The binder covers a largely helical face of RNA polymerase subunit sigma-24 from Chloroflexota, where leucines, alanines and aromatic side chains lie among charged residues, many of them acidic.

Target sequence: MSRSEEKWLQGARELNEDALASIYDALSSALYRYAYRFLGNQEAAEDIVAETFYRFLRSIGAGGGPENHVKPYLYRVAHNLIVDRFRRNTPEELGLDPDTITQRSSSEDPAKKVELSYEQAEMRRNLWKLTLDQRQVIVLKFYEGLSNEEVSEVLEKPVGAVKSLQHRGLNALRRLITSSDV

Starting sequence of the 92-residue minibinder: GKKEKLKHLVLVIILAVLIFFKAPGHRKNKKAFKFFKKKGEELMEKEDITAQDVKDWIETIREIVPPPPRHARIFLKMADRLEEFVEEVEKE

This is the structural model for those sequences.
């Protein structure tokens, strides 16, 4: 954990405005991308981020909040909300159509935007074919840049299990990519 | 009690708005934010604060937050959840 995150945790426990704002500024966009990768829907991802920070502020305001690390804590809250949404809803209600993100390009370089969106949509389809555990590890580690130790905290799994899930998830993705080239 | 829970909610709401106000792109709402914060501070000092006082104040959040971008939409969703909690406290 960085020295900034240690300072933010201390400040958050004291309801320090700058610490709380720093946490939001540092993590809100990352949490949005994380949720969006699972849910594929802008409004659903915004719901997850809003609920995550709502729960954080309520908990901090009541004298609770993260015990050790603010970043894994927020990812764990968001993760649990995303999992609950999968368990409670049909795919249609979740916005899990991999094609929902494909085409909205507003960039002055539309061809480049289109190519990246297509690759993102294809990867999202492949990630959906993994077990939930494998998908979680791959997304947290490679898209959100969490260390093995941070992923272990978010998912509440031993580091060895995180490494094993990563290995199996990457192998499964490799097989899926090879198959789709046929 | 109920009175103390409501004042704690006012504090949480002020903190949520401060976080949003410090976000890039929203500095031009500075006057409206200052007025909103001042009303919240007045509620903190009110001896007979009610759930309706807090709900009326929360409704003014939509006036200080312009529609899109993403941060504005996220903040308004948080405001909705905070209002729901005020209603829960009222029922206690």
């Amino acid at each position: 954990m960085s020295r900034s995150e240690e300072k933010w945790l201390q400040g958050a426990r004291e309801l320090n405005e700058d610490a709380l704002a720093s946490i939001y500024d540092a993590l809100s966009s990352a949490l949005y991308r994380y949720a969006y990768r699972f849910l594929g829907n802008q409004e659903a991802a915004e719901d997850i981020v809003a609920e995550t920070f709502y729960r954080f502020l309520r908990s901090i305001g009541a004298g609770g909040g993260p015990e050790n690390h603010v970043k894994p804590y927020l990812y764990r809250v968001a993760h649990n909300l995303i999992v609950d949404r999968f368990r409670r809803n049909t795919p249609e209600e979740l916005g899990l159509d991999p094609d929902t993100i494909t085409q909205r390009s507003s960039s002055e370089d539309p061809a480049k935007k289109v190519e990246l969106s297509y690759e993102q949509a294809e990867m999202r389809r492949n990630l959906w074919k993994l077990t939930l555990d494998q998908r979680q590890v791959i997304v947290l580690k490679f898209y959100e840049g969490l260390s093995n130790e941070e992923v272990s905290e978010v998912l509440e799994k031993p580091v060895g299990a995180v490494k094993s899930l990563q290995h199996r998830g990457l192998n499964a993705l490799r097989r899926l990519i090879t198959s789709s080239d046929v | 009690g109920k009175k103390e829970k409501l004042k704690h909610l006012v504090l949480v709401i002020i903190l949520a708005v401060l976080i949003f106000f410090k976000a890039p792109g929203h500095r031009k709402n500075k006057k409206a934010f200052k007025f909103f914060k001042k009303k919240g501070e007045e509620l903190m000092e009110k001896e007979d604060i009610t759930a309706q006082d807090v709900k009326d104040w929360i409704e003014t959040i939509r006036e200080i937050v312009p529609p899109p971008p993403r941060h504005a939409r996220i903040f308004l969703k948080m405001a909705d959840r905070l209002e729901e909690f005020v209603e829960e406290v009222e029922k206690e």

Two binder helices meet this surface. Helix 1 lays V12, L15 and I19 against a patch that includes target L20 and L57. Helix 4 sets I74 and M78 around target A50, while its R73, K77 and R81 pair with acidic target side chains. All structures and effects on binding here come from structure prediction, so they are plausible estimates and not measurements. Each mutant is compared with the parent sequence, meaning the best design up to that point.

The change I74V is predicted to be harmless. In binder helix 4, isoleucine rests against target E46, V49 and A50, and valine reaches the same residues. Both side chains are nonpolar and branch close to the backbone, which may explain why losing a carbon makes little difference in this setting. With no gain, the parent sequence keeps I74.

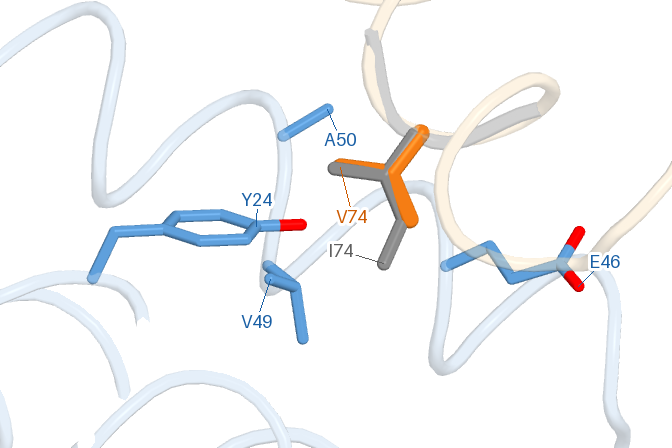
Binder change I74V beside target Y24, E46, V49 and A50, with the old side chain in gray, the new one in orange and target residues in blue. These views use one predicted model apiece and draw its polar contacts as dashes; only those that persist from model to model count as bonds in the text.

With H8L+L82A, predicted affinity rises. In helix 1, H8 lies against target G61 and A62 and hydrogen bonds to the G61 backbone. Leucine gives up that bond but keeps both neighbors and adds target R58. Nearby, binder L9 and V12 gain contact with target Y54, and binder L11 with target G61. In helix 4, alanine at 82 only grazes the Y54 ring on which leucine rests. Helix 1 may be settling more closely onto the target, although neither change can be credited alone. Both enter the parent sequence.

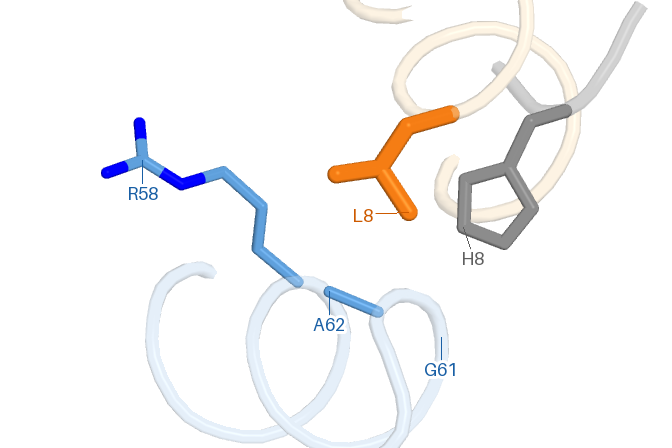
Binder change H8L with target R58, G61 and A62.

F85A leaves computed binding about where it is. In this parent sequence, the helix 4 phenylalanine makes only glancing contact with target Y54 and R58, and alanine retains a trace of the Y54 contact. A large hydrophobic ring probably contributes little when it is so loosely engaged. The change is not carried forward.

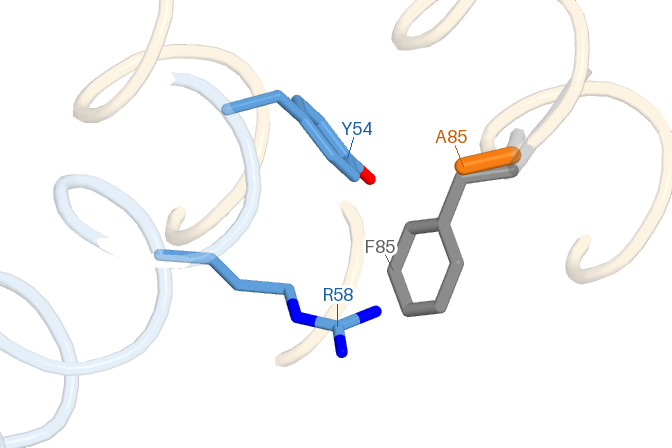
Binder change F85A with target Y54 and R58.

The mutant L8Y+V12S lowers predicted affinity. Binder L8 touches target R58, G61 and A62, whereas tyrosine keeps only A62. Binder V12 sits against target Y54, L57 and R58; serine loses Y54, though it hydrogen bonds to the backbone of the other two. A hydroxyl must shed water to make such bonds, so they may not repay the lost nonpolar contact. Either change could be responsible, and neither is kept.

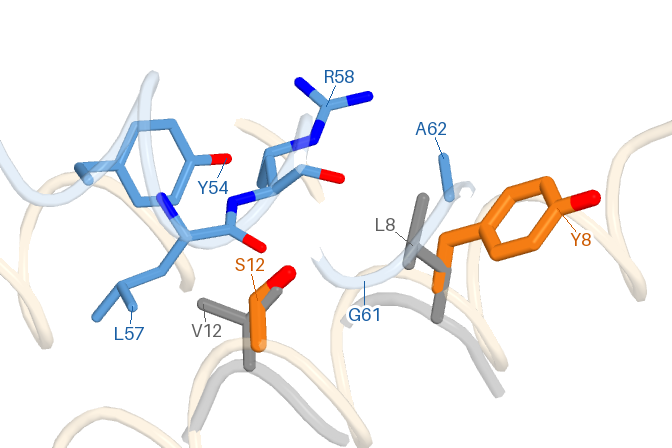
Binder changes L8Y+V12S with target Y54, L57, R58, G61 and A62.

I74V, now made in the parent sequence carrying H8L+L82A, is predicted to be harmful. Once again both side chains touch target E46, V49 and A50, so the contacts do not explain the difference from the earlier result. A substitution tolerated in one background need not be tolerated in another. Isoleucine stays.

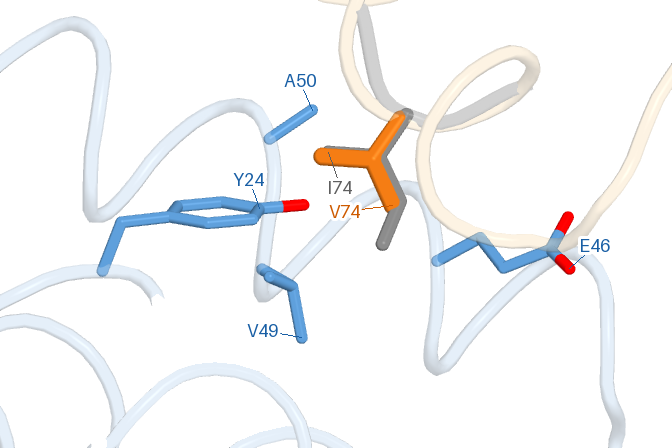
Binder change I74V with target Y24, E46, V49 and A50.

Computed binding goes down with L8A+V12A. Alanine at binder position 8 has no lasting contact with the target, leaving behind R58, G61 and A62. At binder position 12, alanine still meets target L57 and R58 but no longer reaches Y54. Alanine suits a helix well, so lost packing is a likelier cause than a weakened helix, though the share of each position is unknown. The parent sequence is unchanged.

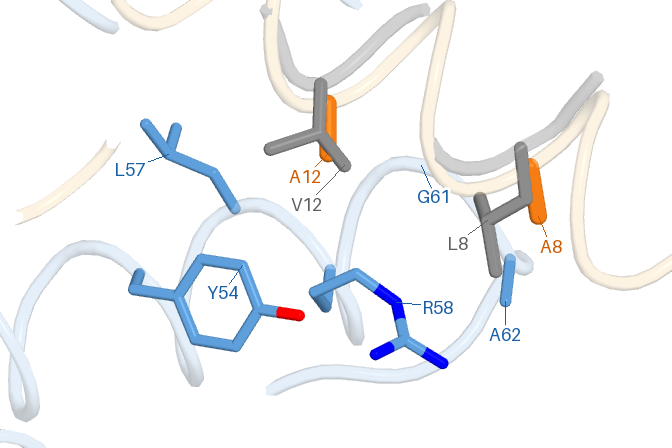
Binder changes L8A+V12A with target Y54, L57, R58, G61 and A62.

For binder L15F, predicted affinity falls steeply. The leucine in helix 1 lies against target L20. With phenylalanine, the binder cannot be placed reliably on the target, so there are no new contacts to interpret. One possibility is that the broad, rigid ring does not fit a space that accommodates leucine, even though both are hydrophobic. Leucine is retained.

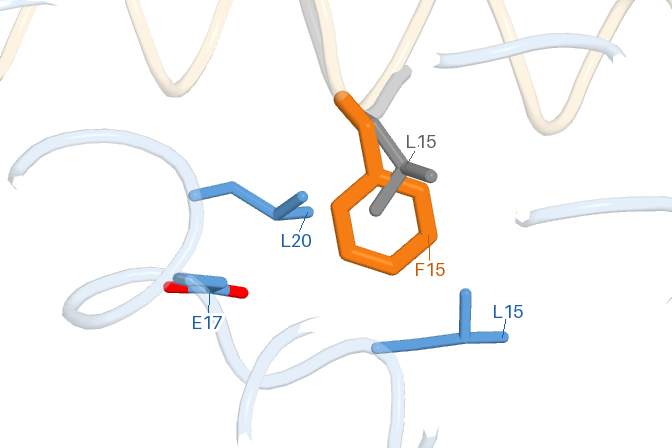
Binder change L15F with the target's own L15, E17 and L20.

P69D is predicted to be helpful. This binder position lies in the loop just before helix 4, and neither proline nor aspartate holds a contact with the target, so the interface offers no direct explanation. Aspartate near the beginning of a helix can accept hydrogen bonds from exposed backbone amides, and it might steady the segment bearing binder R70 and H71. D69 joins the parent sequence.

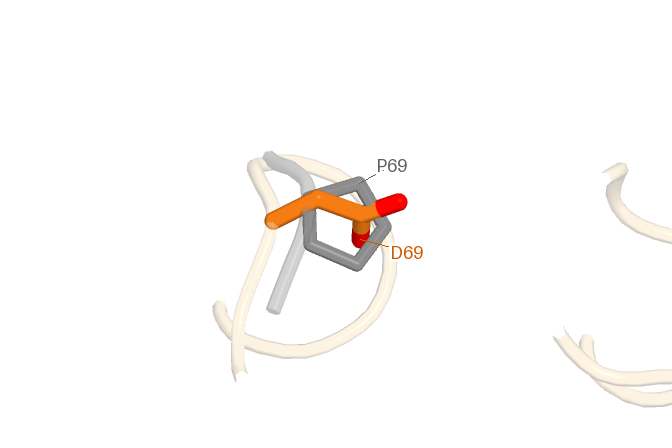
Binder change P69D, with no target residue near enough to be drawn.

L8F has no appreciable effect on predicted affinity. In the current parent sequence, L8 touches target G61 and A62, and phenylalanine reaches R58 as well. Elsewhere, binder P24 gains contact with target D25, while binder L11 loses target G61. These gains and losses may roughly cancel, and the parent sequence keeps L8.

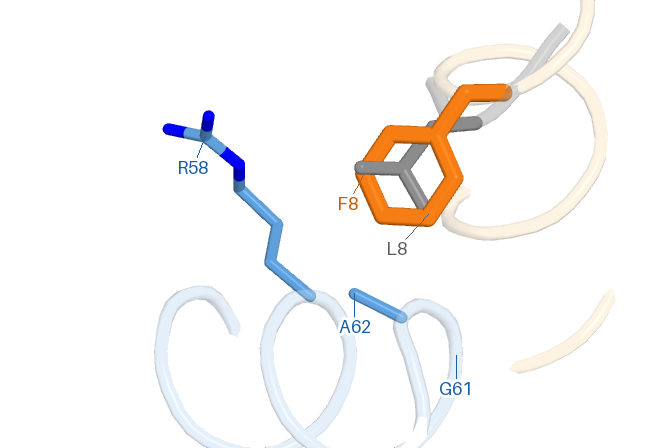
Binder change L8F with target R58, G61 and A62.

Computed binding goes up with F85D. The phenylalanine in helix 4 leans on target R58, whereas aspartate forms a salt bridge with that arginine and both touches and hydrogen bonds to target Y54. Binder A82 also closes onto Y54, although binder L9 leaves it and binder R70 loses a hydrogen bond to target S29. Since alanine at 85 is neutral in an earlier background, the benefit probably comes from the carboxylate's new partners more than from removal of the ring. D85 is carried forward.

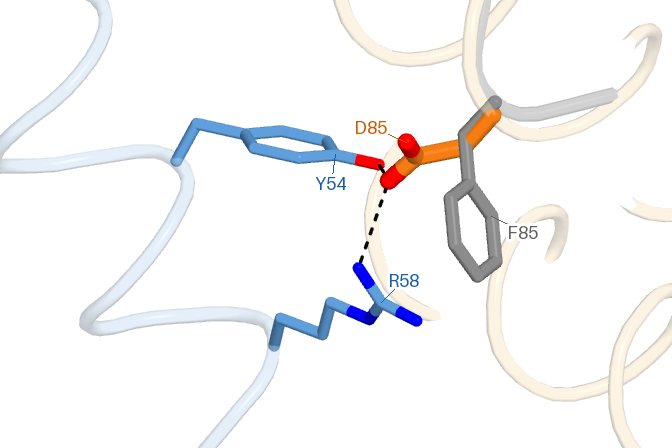
Binder change F85D with target Y54 and R58.

Repeated in the parent sequence containing D85, L8F is predicted to be harmless. Leucine and phenylalanine both cover target R58, G61 and A62, and with the ring present, binder L11 again parts from target G61. The site appears to accept either nonpolar side chain without rewarding the extra bulk. Leucine remains.

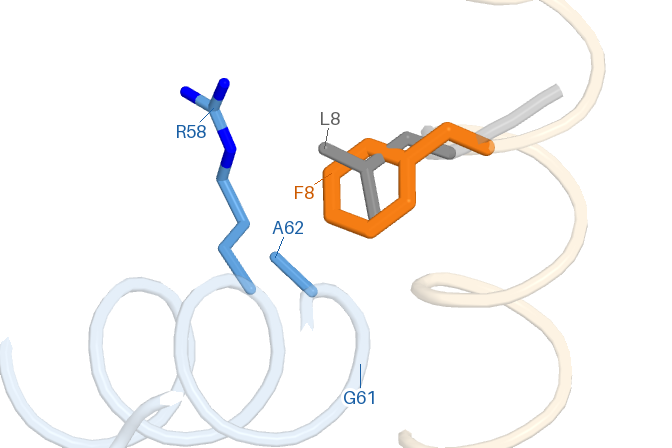
Binder change L8F beside target R58, G61 and A62.

V12R sends computed binding sharply down. Arginine still touches target Y54, L57 and R58, as valine does, but it brings a positive charge close to that of R58. In addition, binder L8 loses target G61 and A62, and binder L11 loses G61. Repulsion and added length plausibly push this part of helix 1 away, so that one substitution costs its neighbors their contacts. V12 is kept.

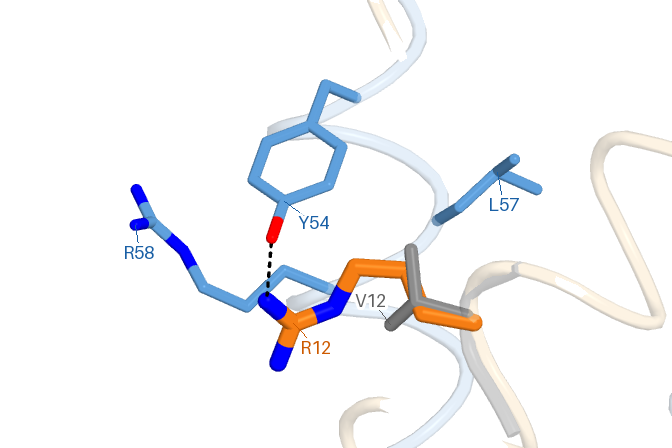
Binder change V12R with target Y54, L57 and R58.

With K77I, predicted affinity holds about level. The helix 4 lysine forms salt bridges with target E43 and D47 and lies along E46, D47 and A50. Isoleucine keeps only the packing against E46 and A50. Salt bridges exposed to water often bring little net benefit, which may be why a nonpolar side chain can stand in here. The parent sequence retains lysine.

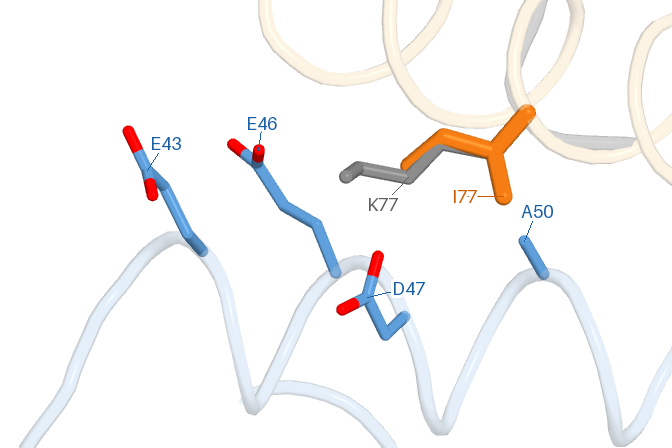
Binder change K77I with target E43, E46, D47 and A50.

The pair V12A+P24N is predicted to be harmful. Alanine at binder position 12 keeps target R58 but loses Y54 and L57. In the loop after helix 1, binder P24 rests on target D25, while asparagine only brushes target Y24 and D25. The result agrees with the other mutants that shrink V12, but each of them carries a second change, and here the loop could share the blame. Neither change is adopted.

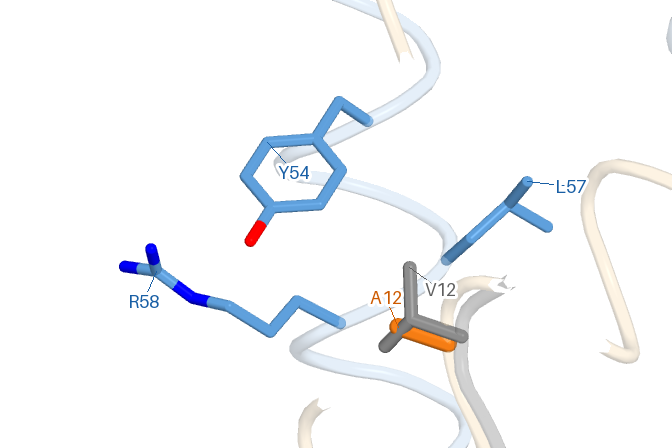
Binder change V12A with target Y54, L57 and R58.

I74L makes little difference to computed binding. Leucine preserves the contacts of isoleucine with target E46, V49 and A50 and adds target Y24. The two side chains have the same volume, and the site seems to tolerate either branching pattern. The added contact brings no evident advantage, so I74 stays.

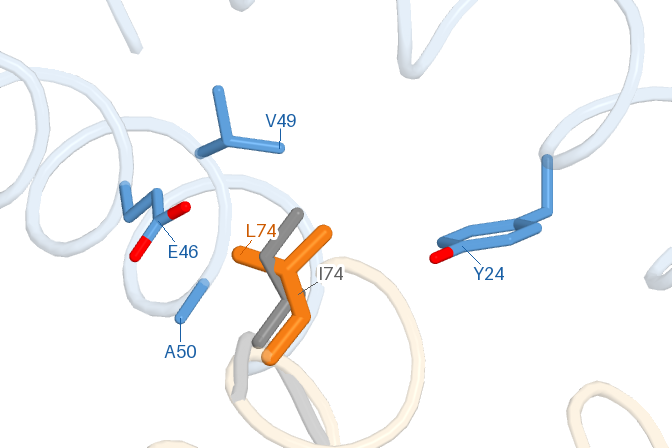
Binder change I74L with target Y24, E46, V49 and A50.

A82K is predicted to be very harmful. The helix 4 alanine sits against target Y54, and the lysine mutant yields no dependable model of the complex. Leucine occupies this position in the starting design, so size may not be the whole cause. Lysine may be forcing a charge into a sheltered spot beside the aromatic ring, but no contacts are available to confirm this. Alanine is retained.

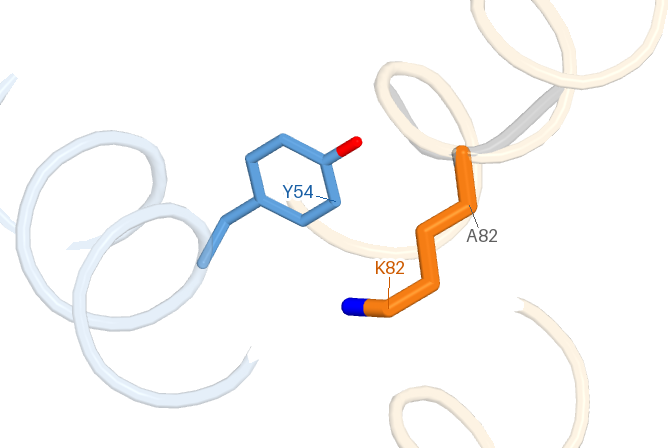
Binder change A82K with target Y54.

The best design of the series carries H8L+P69D+L82A+F85D. Its predicted binding is far better than that of the starting design, and its interface is modelled with confidence.

Final sequence: GKKEKLKLLVLVIILAVLIFFKAPGHRKNKKAFKFFKKKGEELMEKEDITAQDVKDWIETIREIVPPPDRHARIFLKMADRAEEDVEEVEKE

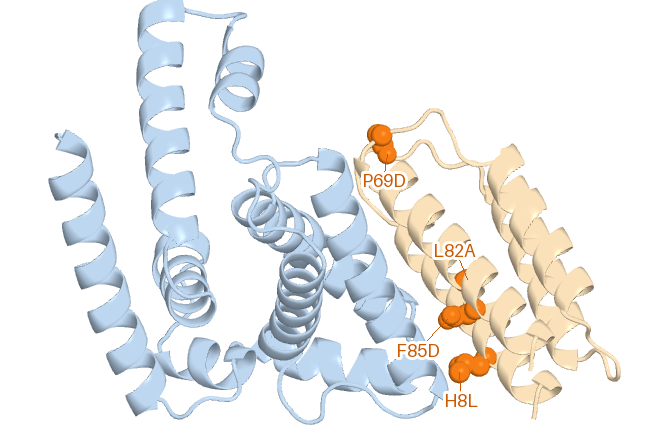
The whole final complex, with the target in pale blue, the binder in pale orange and the side chains of H8L+P69D+L82A+F85D as orange spheres.

The predictions favor a binder that meets this target with well-fitted nonpolar side chains bordered by complementary charges. On helix 1, position 8 suits leucine or phenylalanine over target G61 and A62, and position 12 suits valine against target Y54, L57 and R58. Binder L15 and I19 continue this strip toward target L20 and Y24. On helix 4, they favor isoleucine or leucine at 74, beside target V49 and A50, and aspartate at 85, where it engages target Y54 and R58. Alanine fits at binder position 82, though its benefit is not separated from that of L8. Away from the interface, aspartate is preferred to proline at binder position 69.

The modelled interface also rests on binder M78 against target A50, F53 and Y54, and on a hydrogen bond from binder H71 to target Y24. Binder K22, R73 and R81 pair with target D18, E46 and E51, respectively. None of these positions is varied here, and the salt bridges of binder K77 appear replaceable.

The predictions weigh most heavily against arginine at binder position 12, phenylalanine at 15 and lysine at 82. They also discourage valine at 74 in the improved background and, on the evidence of paired changes only, shrinking the side chains at 8 and 12.